Our target was ferrous iron transport protein A from a Chloroflexota bacterium, or possibly a single domain of it, and our binder was a nanobody of 126 residues.

The target sequence: MVSLPPELAAKVEHAPNAPVDLIVRVKDDPSAHVHELESLGWIVRRTFSLTPSVAIKGPASASLALANKNWVLAIEEDKPVHTM

The starting nanobody: QVQLVESGGGPVEAGGSLRLSCAASGRTSSIFAMAWFRQAPGKEREFLSVLIWSINETSIADSVKGRFTMSRDPAKITVYLQMNGLKPEDTAVYYCAARLSIGGPSYRDLSAYDDWGQGTQVTVSS

In silico complex, binder last:
Amino acid sequence: MVSLPPELAAKVEHAPNAPVDLIVRVKDDPSAHVHELESLGWIVRRTFSLTPSVAIKGPASASLALANKNWVLAIEEDKPVHTM
Amino acid sequence: QVQLVESGGGPVEAGGSLRLSCAASGRTSSIFAMAWFRQAPGKEREFLSVLIWSINETSIADSVKGRFTMSRDPAKITVYLQMNGLKPEDTAVYYCAARLSIGGPSYRDLSAYDDWGQGTQVTVSS
Repeated sequence: MVSLPPELAAKVEHAPNAPVDLIVRVKDDPSAHVHELESLGWIVRRTFSLTPSVAIKGPASASLALANKNWVLAIEEDKPVHTM
Repeated sequence: QVQLVESGGGPVEAGGSLRLSCAASGRTSSIFAMAWFRQAPGKEREFLSVLIWSINETSIADSVKGRFTMSRDPAKITVYLQMNGLKPEDTAVYYCAARLSIGGPSYRDLSAYDDWGQGTQVTVSS
């Protein structure tokens, strides 16, 4: 299991319904985990092959079950890039 | 324990648009997600879209992406399916469904949903 980033863990505790955008790094083929992510309450936005990962969106509280999955290597928030 | 009533179906010419509505009543505070499915004659019921209620986010099936969009009115506990560029192959009964728990089968699966509406017929003529 992996640790949640501190800001995400705070949302889980204090704002469980807050929407979060996550990048989930996985140990194997990311497309193999799409159904399970959907069953955990996540919308899967896309998968990445080069660094195997999945971009997902859902309520912050759904992060707890995700962190316990043995195929999850890391979880981070997907922050928008702002151009000036 | 959630009652769902679809409306807005009917005949439409190819290239036209319709907006379907699904109003929820009963134990609506339990709703985690609402979805649209359709069933054409002789075919299996097909997933179209899902909306996760608490975050107002949707996912649309690839077969209709770009033409169909899902939205909600939280004051009315109602979801909508806006269907544009309709084709004869979109002819089907359209069903609304509600999922009351965060976990379970994938939201693309029929078994993920606890309550279903009666369906509304959409008929697209050429």

We number residues sequentially along each chain, with no antibody numbering scheme. All the structures were computed, and every effect comes from a model's assessment of the interface, untested by experiment.

The site on the target had a helical part, with His35, Glu38, Ser39 and Leu40 in one stretch and Ser61, Ala62 and Ala65 in another. Strands contributed Pro19, Ile43, Lys57, Gly58 and Pro59, while loops supplied Asn17, Ala18, Gly41 and Trp42.

At the start, the nanobody's CDR1 placed Phe32 against the target's Gly41 and Pro59. CDR2 mainly covered the strands, and CDR3 reached across to the helices. A script chose the mutations, and each mutant was built on and compared with the best design so far, which we will call the working design.

## Mutant 1: G103R

We began in CDR3 with G103R, which was predicted to be beneficial. The nanobody's Gly103 had only grazed the target's Ser39. Arginine put a positive charge near the target's Lys69, hardly an attractive pairing, so the contacts did not explain the gain. Perhaps a long side chain covered surface that glycine had left bare. Arg103 entered the working design.

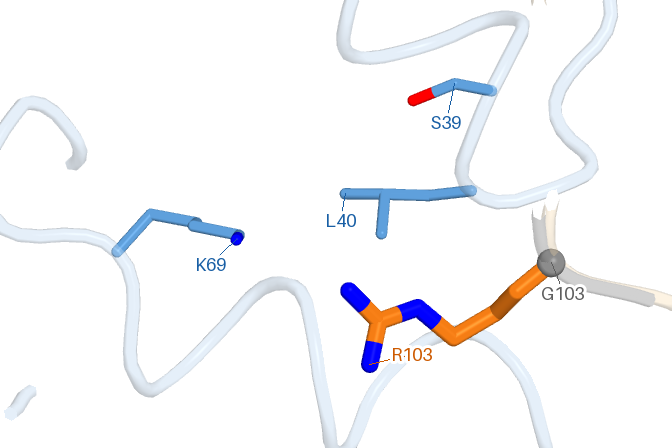
G103R beside the target's Ser39, Leu40 and Lys69, with the old side chain in gray, the new one in orange and target residues in blue. The close-ups each come from a single predicted structure, whose polar contacts are dashed; the description keeps to bonds found in a majority of the models.

## Mutant 2: G104S

Next door, G104S was predicted to be neutral. The nanobody's Gly104 had formed a backbone-to-backbone hydrogen bond with the target's Ser39, and serine preserved it, as we might expect of a bond that needs no side chain. The nanobody's Arg99 also picked up hydrogen bonds to the backbone of the target's Glu38 and Ser39, but these brought no net advantage. Glycine stayed.

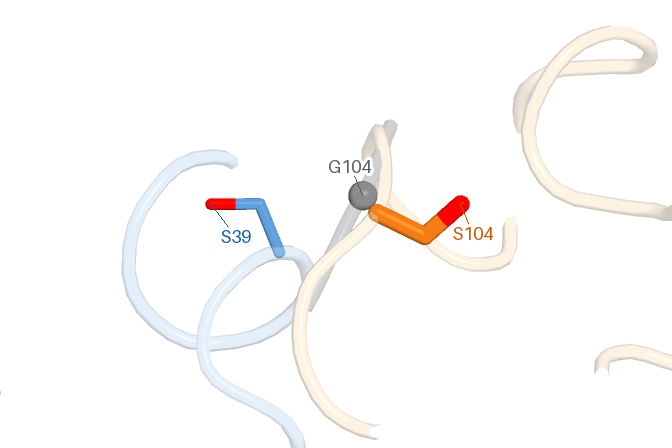
G104S next to the target's Ser39.

## Mutant 3: I55M+S59E+R103K

The combination I55M+S59E+R103K was predicted to be strongly deleterious. The model could no longer place the nanobody with confidence, so we had no new contacts to read. Beforehand, Ile55 in CDR2 had nestled against the target's Pro19, Lys57, Gly58 and Pro59. The nanobody's Ser59 had just brushed the target's Ile43, and its Arg103 had been near Lys69. A flexible methionine may have fitted less well than isoleucine, or glutamate may have been unwelcome beside a hydrophobic residue, but we could not separate the causes. None of these mutations was kept.

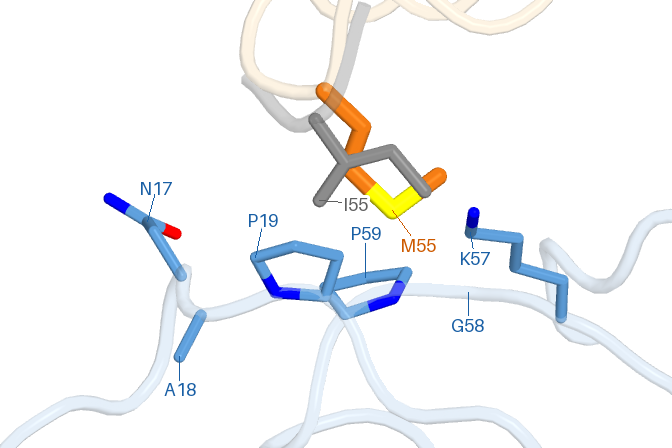
I55M among the target's Asn17, Ala18, Pro19, Lys57, Gly58 and Pro59.

## Mutant 4: R103Y

Back in CDR3, R103Y was predicted to be beneficial. Where arginine had brought like charges together near the target's Lys69, tyrosine lay against the target's Leu40 and Ala65. Those nonpolar helical residues make a natural resting place for an aromatic ring. The gain plausibly came from both the new packing and the relief of repulsion, and we carried Tyr103 forward.

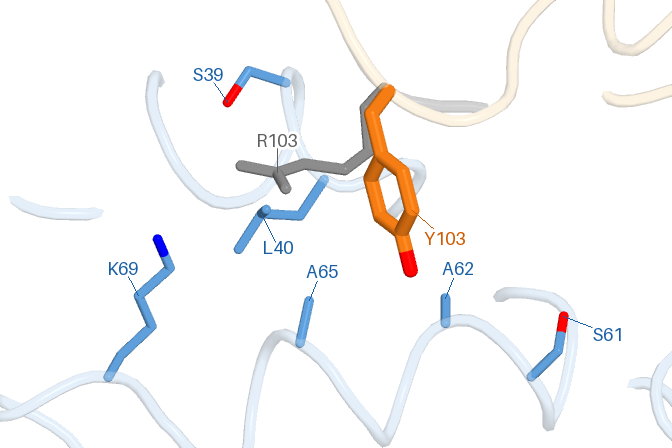
R103Y with the target's Ser39, Leu40, Ser61, Ala62, Ala65 and Lys69.

## Mutant 5: I55D

On its own, I55D was predicted to be strongly deleterious, and no reliable binding arrangement emerged. Recall that the nanobody's Ile55 sat on the target's Pro19, Gly58 and Pro59, as well as Lys57. The lysine might seem to invite an acid, but prolines and glycine offer a largely nonpolar surface. Aspartate would probably have to shed water there while giving up the isoleucine's packing. We retained Ile55.

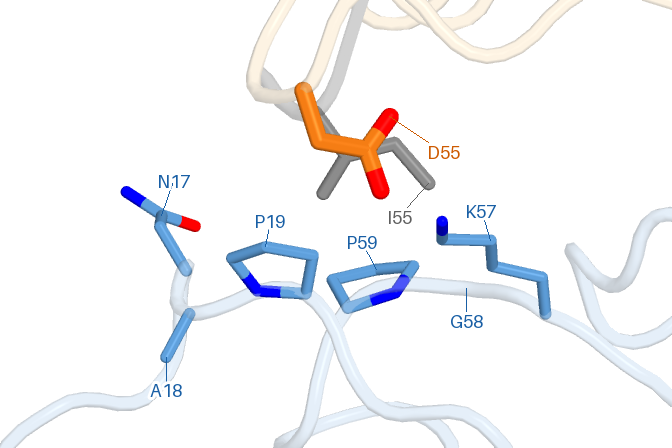
I55D laid onto the earlier design's pose, near the target's Pro19, Lys57, Gly58 and Pro59.

## Mutant 6: I102M

The CDR3 mutation I102M was predicted to be beneficial. Both side chains rested on the target's Ala62, and elsewhere a salt bridge between the nanobody's Glu57 and the target's Arg45 disappeared, so the contacts gave no clear reason for the improvement. Methionine is longer and unbranched, and it may have settled more comfortably against the helix. Met102 joined the working design.

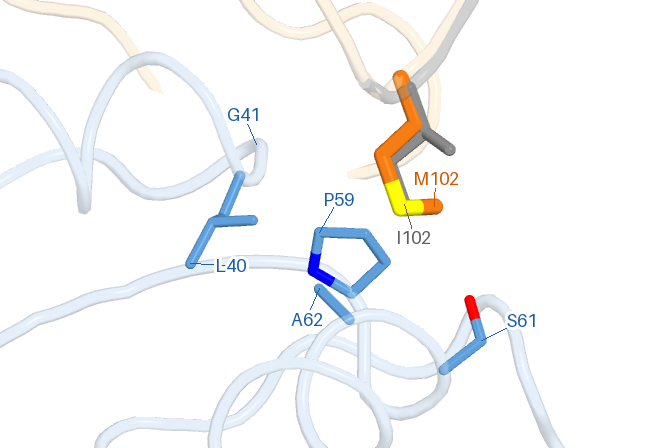
I102M beside the target's Leu40, Gly41, Pro59, Ser61 and Ala62.

## Mutant 7: I55V+S106V+D109T

Taken together, I55V+S106V+D109T was predicted to be deleterious. In CDR2, the smaller valine still met the target's Pro19, Gly58 and Pro59 but no longer reached Lys57. In CDR3, Val106 kept serine's contact with the target's His35 but had no hydroxyl to bond with Glu38. Thr109 made no lasting contact, whereas aspartate had hydrogen-bonded to His35.

The changes spread further. The nanobody's Tyr107 lost a hydrogen bond to the target's Glu38, and its Arg108 lost both packing and a salt bridge there. Its Glu57 regained the bridge to the target's Arg45 but also approached the like-charged Asp21, while its Gly104 added a hydrogen bond to Ser39. The thinning of the network around Glu38 may have been costly, though no single mutation could be blamed. The working design stood.

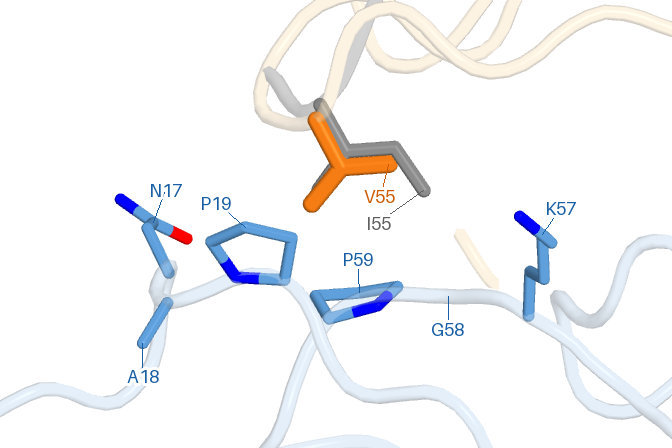
I55V against the target's Pro19, Gly58 and Pro59, with Asn17, Ala18 and Lys57 also drawn.

## Mutant 8: G104S

G104S came up again, now alongside Met102 and Tyr103, and was once more predicted to be neutral. Its backbone hydrogen bond with the target's Ser39 persisted. The nanobody's Arg99 gained a bond to the backbone of the target's Glu38, and its Glu57 paired with Arg45. Extra polar contacts evidently did not guarantee a better predicted interface, and we stayed with glycine.

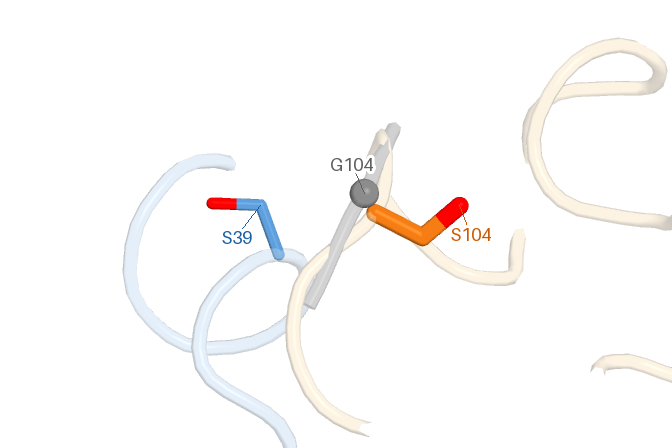
G104S and the target's Ser39.

## Mutant 9: T58A

In CDR2, T58A was predicted to be neutral as well. Threonine and alanine each made only glancing contact with the target's Ile43, so there was probably little to lose by trimming the side chain. The salt bridge from the nanobody's Glu57 to the target's Arg45 reappeared, again without a payoff. Thr58 remained.

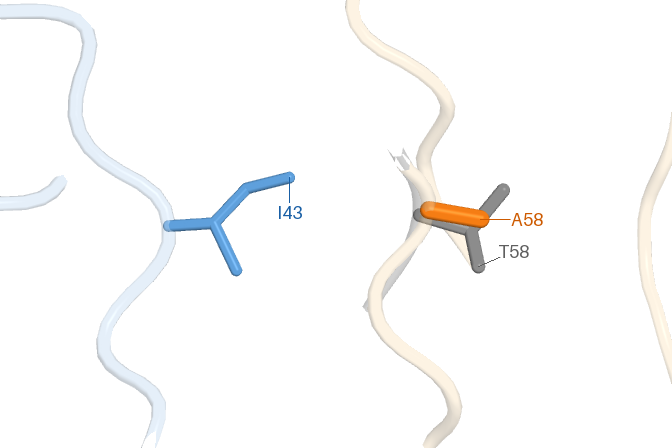
T58A near the target's Ile43.

## Mutant 10: Y107R

Y107R, in CDR3, was predicted to be strongly deleterious, leaving the model unsure how the proteins met. The nanobody's tyrosine had hydrogen-bonded to the target's Glu38 and leaned on both Glu38 and Ile43. Arginine could in principle pair with that glutamate, but the result suggested that charge was no substitute for a broad, rigid ring spanning helix and strand. We kept Tyr107.

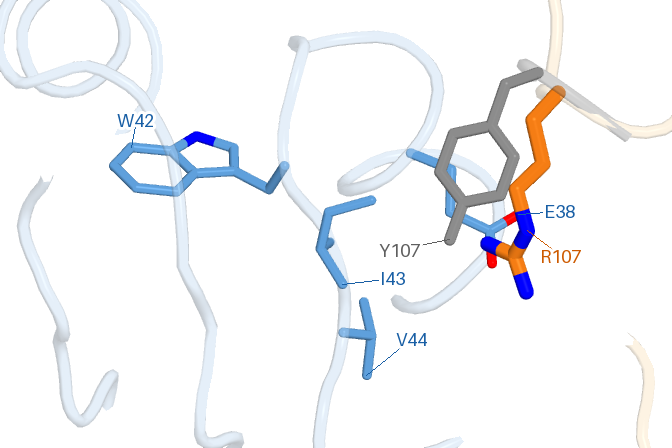
Y107R laid onto the earlier design's pose, with the target's Glu38, Trp42, Ile43 and Val44.

## Mutant 11: I55T

I55T was predicted to be strongly deleterious. Threonine still touched the target's Pro19, Gly58 and Pro59, but contact with Lys57 was gone, and the nanobody's Glu57 came close to the target's negatively charged Asp21. Threonine is branched like isoleucine, yet smaller and polar. Taken with the aspartate result, this suggested that the patch favored hydrophobic bulk, and that merely touching the same residues was not enough. Isoleucine held its place.

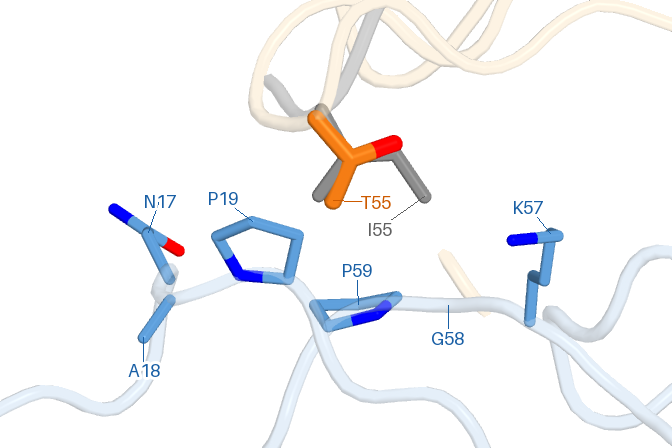
I55T facing the target's Asn17, Ala18, Pro19, Lys57, Gly58 and Pro59.

## Mutant 12: G104S+P105G+R108Q

Within CDR3, G104S+P105G+R108Q was predicted to be beneficial. Ser104 maintained the backbone bond with the target's Ser39. Pro105 had skimmed Ser39, and glycine skimmed both Glu38 and Ser39. Gln108 gave up arginine's packing and salt bridge with the target's Glu38, keeping only faint contact with it and His35.

Meanwhile, the nanobody's Arg99 bonded to the backbone of the target's Glu38 and Ser39, and Met102 formed a backbone-to-backbone hydrogen bond with Gly41. The nanobody's Tyr107 lost a hydrogen bond to Glu38, and its Ile55 came away from the target's Lys57. Exchanging rigid proline for glycine may have let the loop settle against the target's main chain. G104S alone had been neutral, but we could not assign credit within the combination. All three mutations went into the working design.

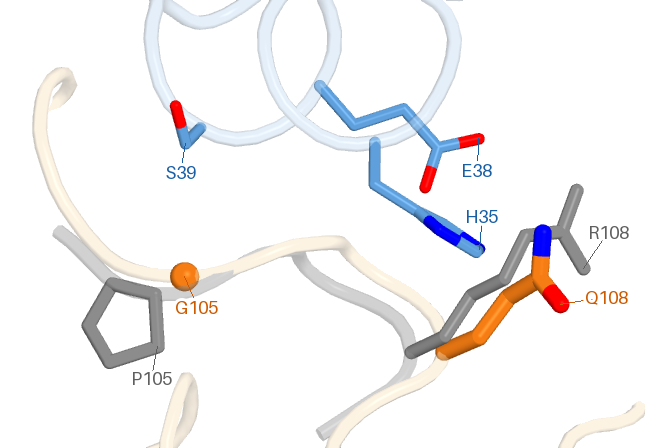
R108Q and P105G beside the target's His35, Glu38 and Ser39.

## Mutant 13: I55W+E57Q+S59V

The CDR2 combination I55W+E57Q+S59V was predicted to be strongly deleterious, with no dependable model of the complex. In the working design, Ile55 had covered the target's Pro19, Gly58 and Pro59. The nanobody's Glu57 had packed and formed a salt bridge with the target's Lys57, and its Ser59 had rested on Ile43. Tryptophan may have been too large, and glutamine removed the charge needed for that bridge, but any of the mutations could have contributed. We set them aside.

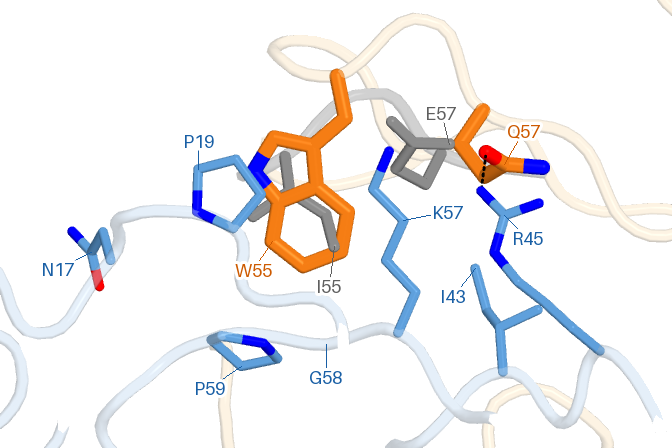
I55W and E57Q with the target's Asn17, Pro19, Ile43, Arg45, Lys57, Gly58 and Pro59.

## Mutant 14: E57K

The charge reversal E57K was predicted to be strongly deleterious, and it too yielded no trustworthy placement. The nanobody's Glu57 had been paired with the target's Lys57, which happens to share its number. A lysine on our side would replace attraction with repulsion, a likely explanation for the loss. Glutamate was retained.

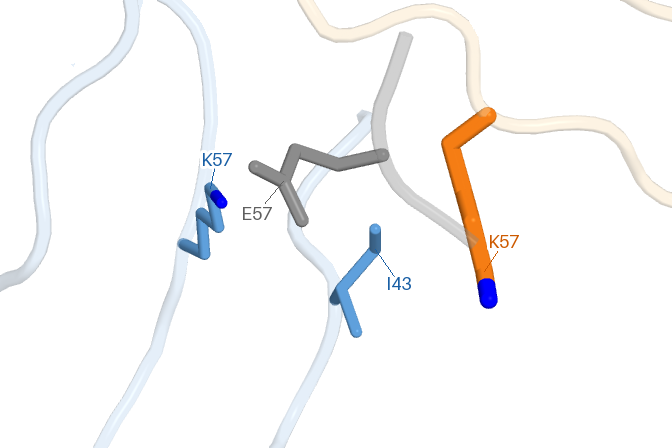
E57K near the target's Ile43 and Lys57.

## Mutant 15: Y103D

Y103D was predicted to be strongly deleterious. The nanobody's tyrosine had covered the target's Leu40 and Ala65, whereas aspartate scarcely reached Ser39 and Leu40. A new hydrogen bond from the nanobody's Asp109 to the target's His35 did not compensate. Arginine had beaten glycine here and tyrosine had beaten arginine, so we could infer that reach and nonpolar surface mattered more than complementing the target's nearby Lys69. Tyr103 stayed.

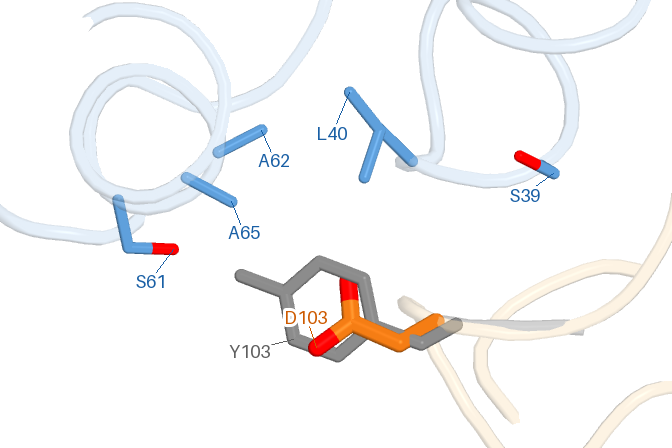
Y103D with the target's Ser39, Leu40, Ser61, Ala62 and Ala65.

## Mutant 16: F32L

In CDR1, F32L was predicted to be strongly deleterious, and the model found no convincing fit. The nanobody's Phe32 had lain against the target's Gly41 and Pro59. Glycine and proline often pack well against a flat aromatic face, which leucine, although hydrophobic, could not provide. That was our likeliest explanation, and phenylalanine was kept.

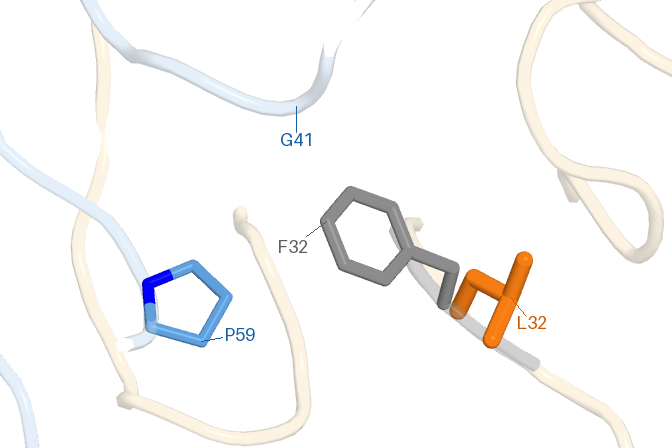
F32L against the target's Gly41 and Pro59.

## What this target wanted

The best design overall was mutant 12, which differed from the start by I102M+G103Y+G104S+P105G+R108Q, all in CDR3. Its predicted interface was confident and far better than the original.

The final sequence: QVQLVESGGGPVEAGGSLRLSCAASGRTSSIFAMAWFRQAPGKEREFLSVLIWSINETSIADSVKGRFTMSRDPAKITVYLQMNGLKPEDTAVYYCAARLSMYSGSYQDLSAYDDWGQGTQVTVSS

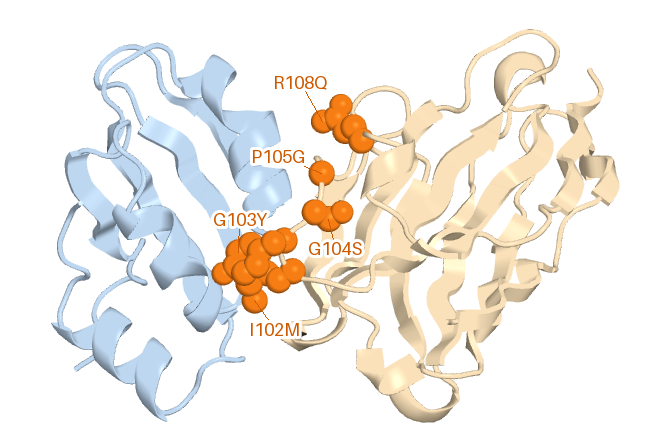
The whole final complex, with the target in pale blue, the nanobody in pale orange and the side chains that differ from the start as orange spheres.

So what did the predictions favor? On the strand side, they favored an aromatic ring at nanobody position 32 over the target's Gly41 and Pro59, a hydrophobic isoleucine at 55 on Pro19, Gly58 and Pro59, and an acid at 57 facing the target's Lys57.

On the helical side, they favored methionine at nanobody position 102 against the target's Ala62 and tyrosine at 103 across Leu40 and Ala65. Tyrosine was also preferred at 107, where it finally spanned the target's Glu38, Gly41, Trp42 and Ile43. Around this packing, the nanobody's Arg99, Met102, Ser104 and Tyr107 hydrogen-bonded to the target's main chain between Glu38 and Gly41, and Ser106 bonded to Glu38. Position 104 accepted glycine or serine, position 58 tolerated alanine, and the best design did without a salt bridge from 108.

The predictions argued against a small polar or acidic side chain at nanobody position 55, an acid at 103 and a positive charge at 57. They also argued against trading the ring at 32 for leucine or the ring at 107 for arginine. Above all, they favored keeping the target's nonpolar patches covered by side chains of matching shape, even where a nearby charge looked tempting.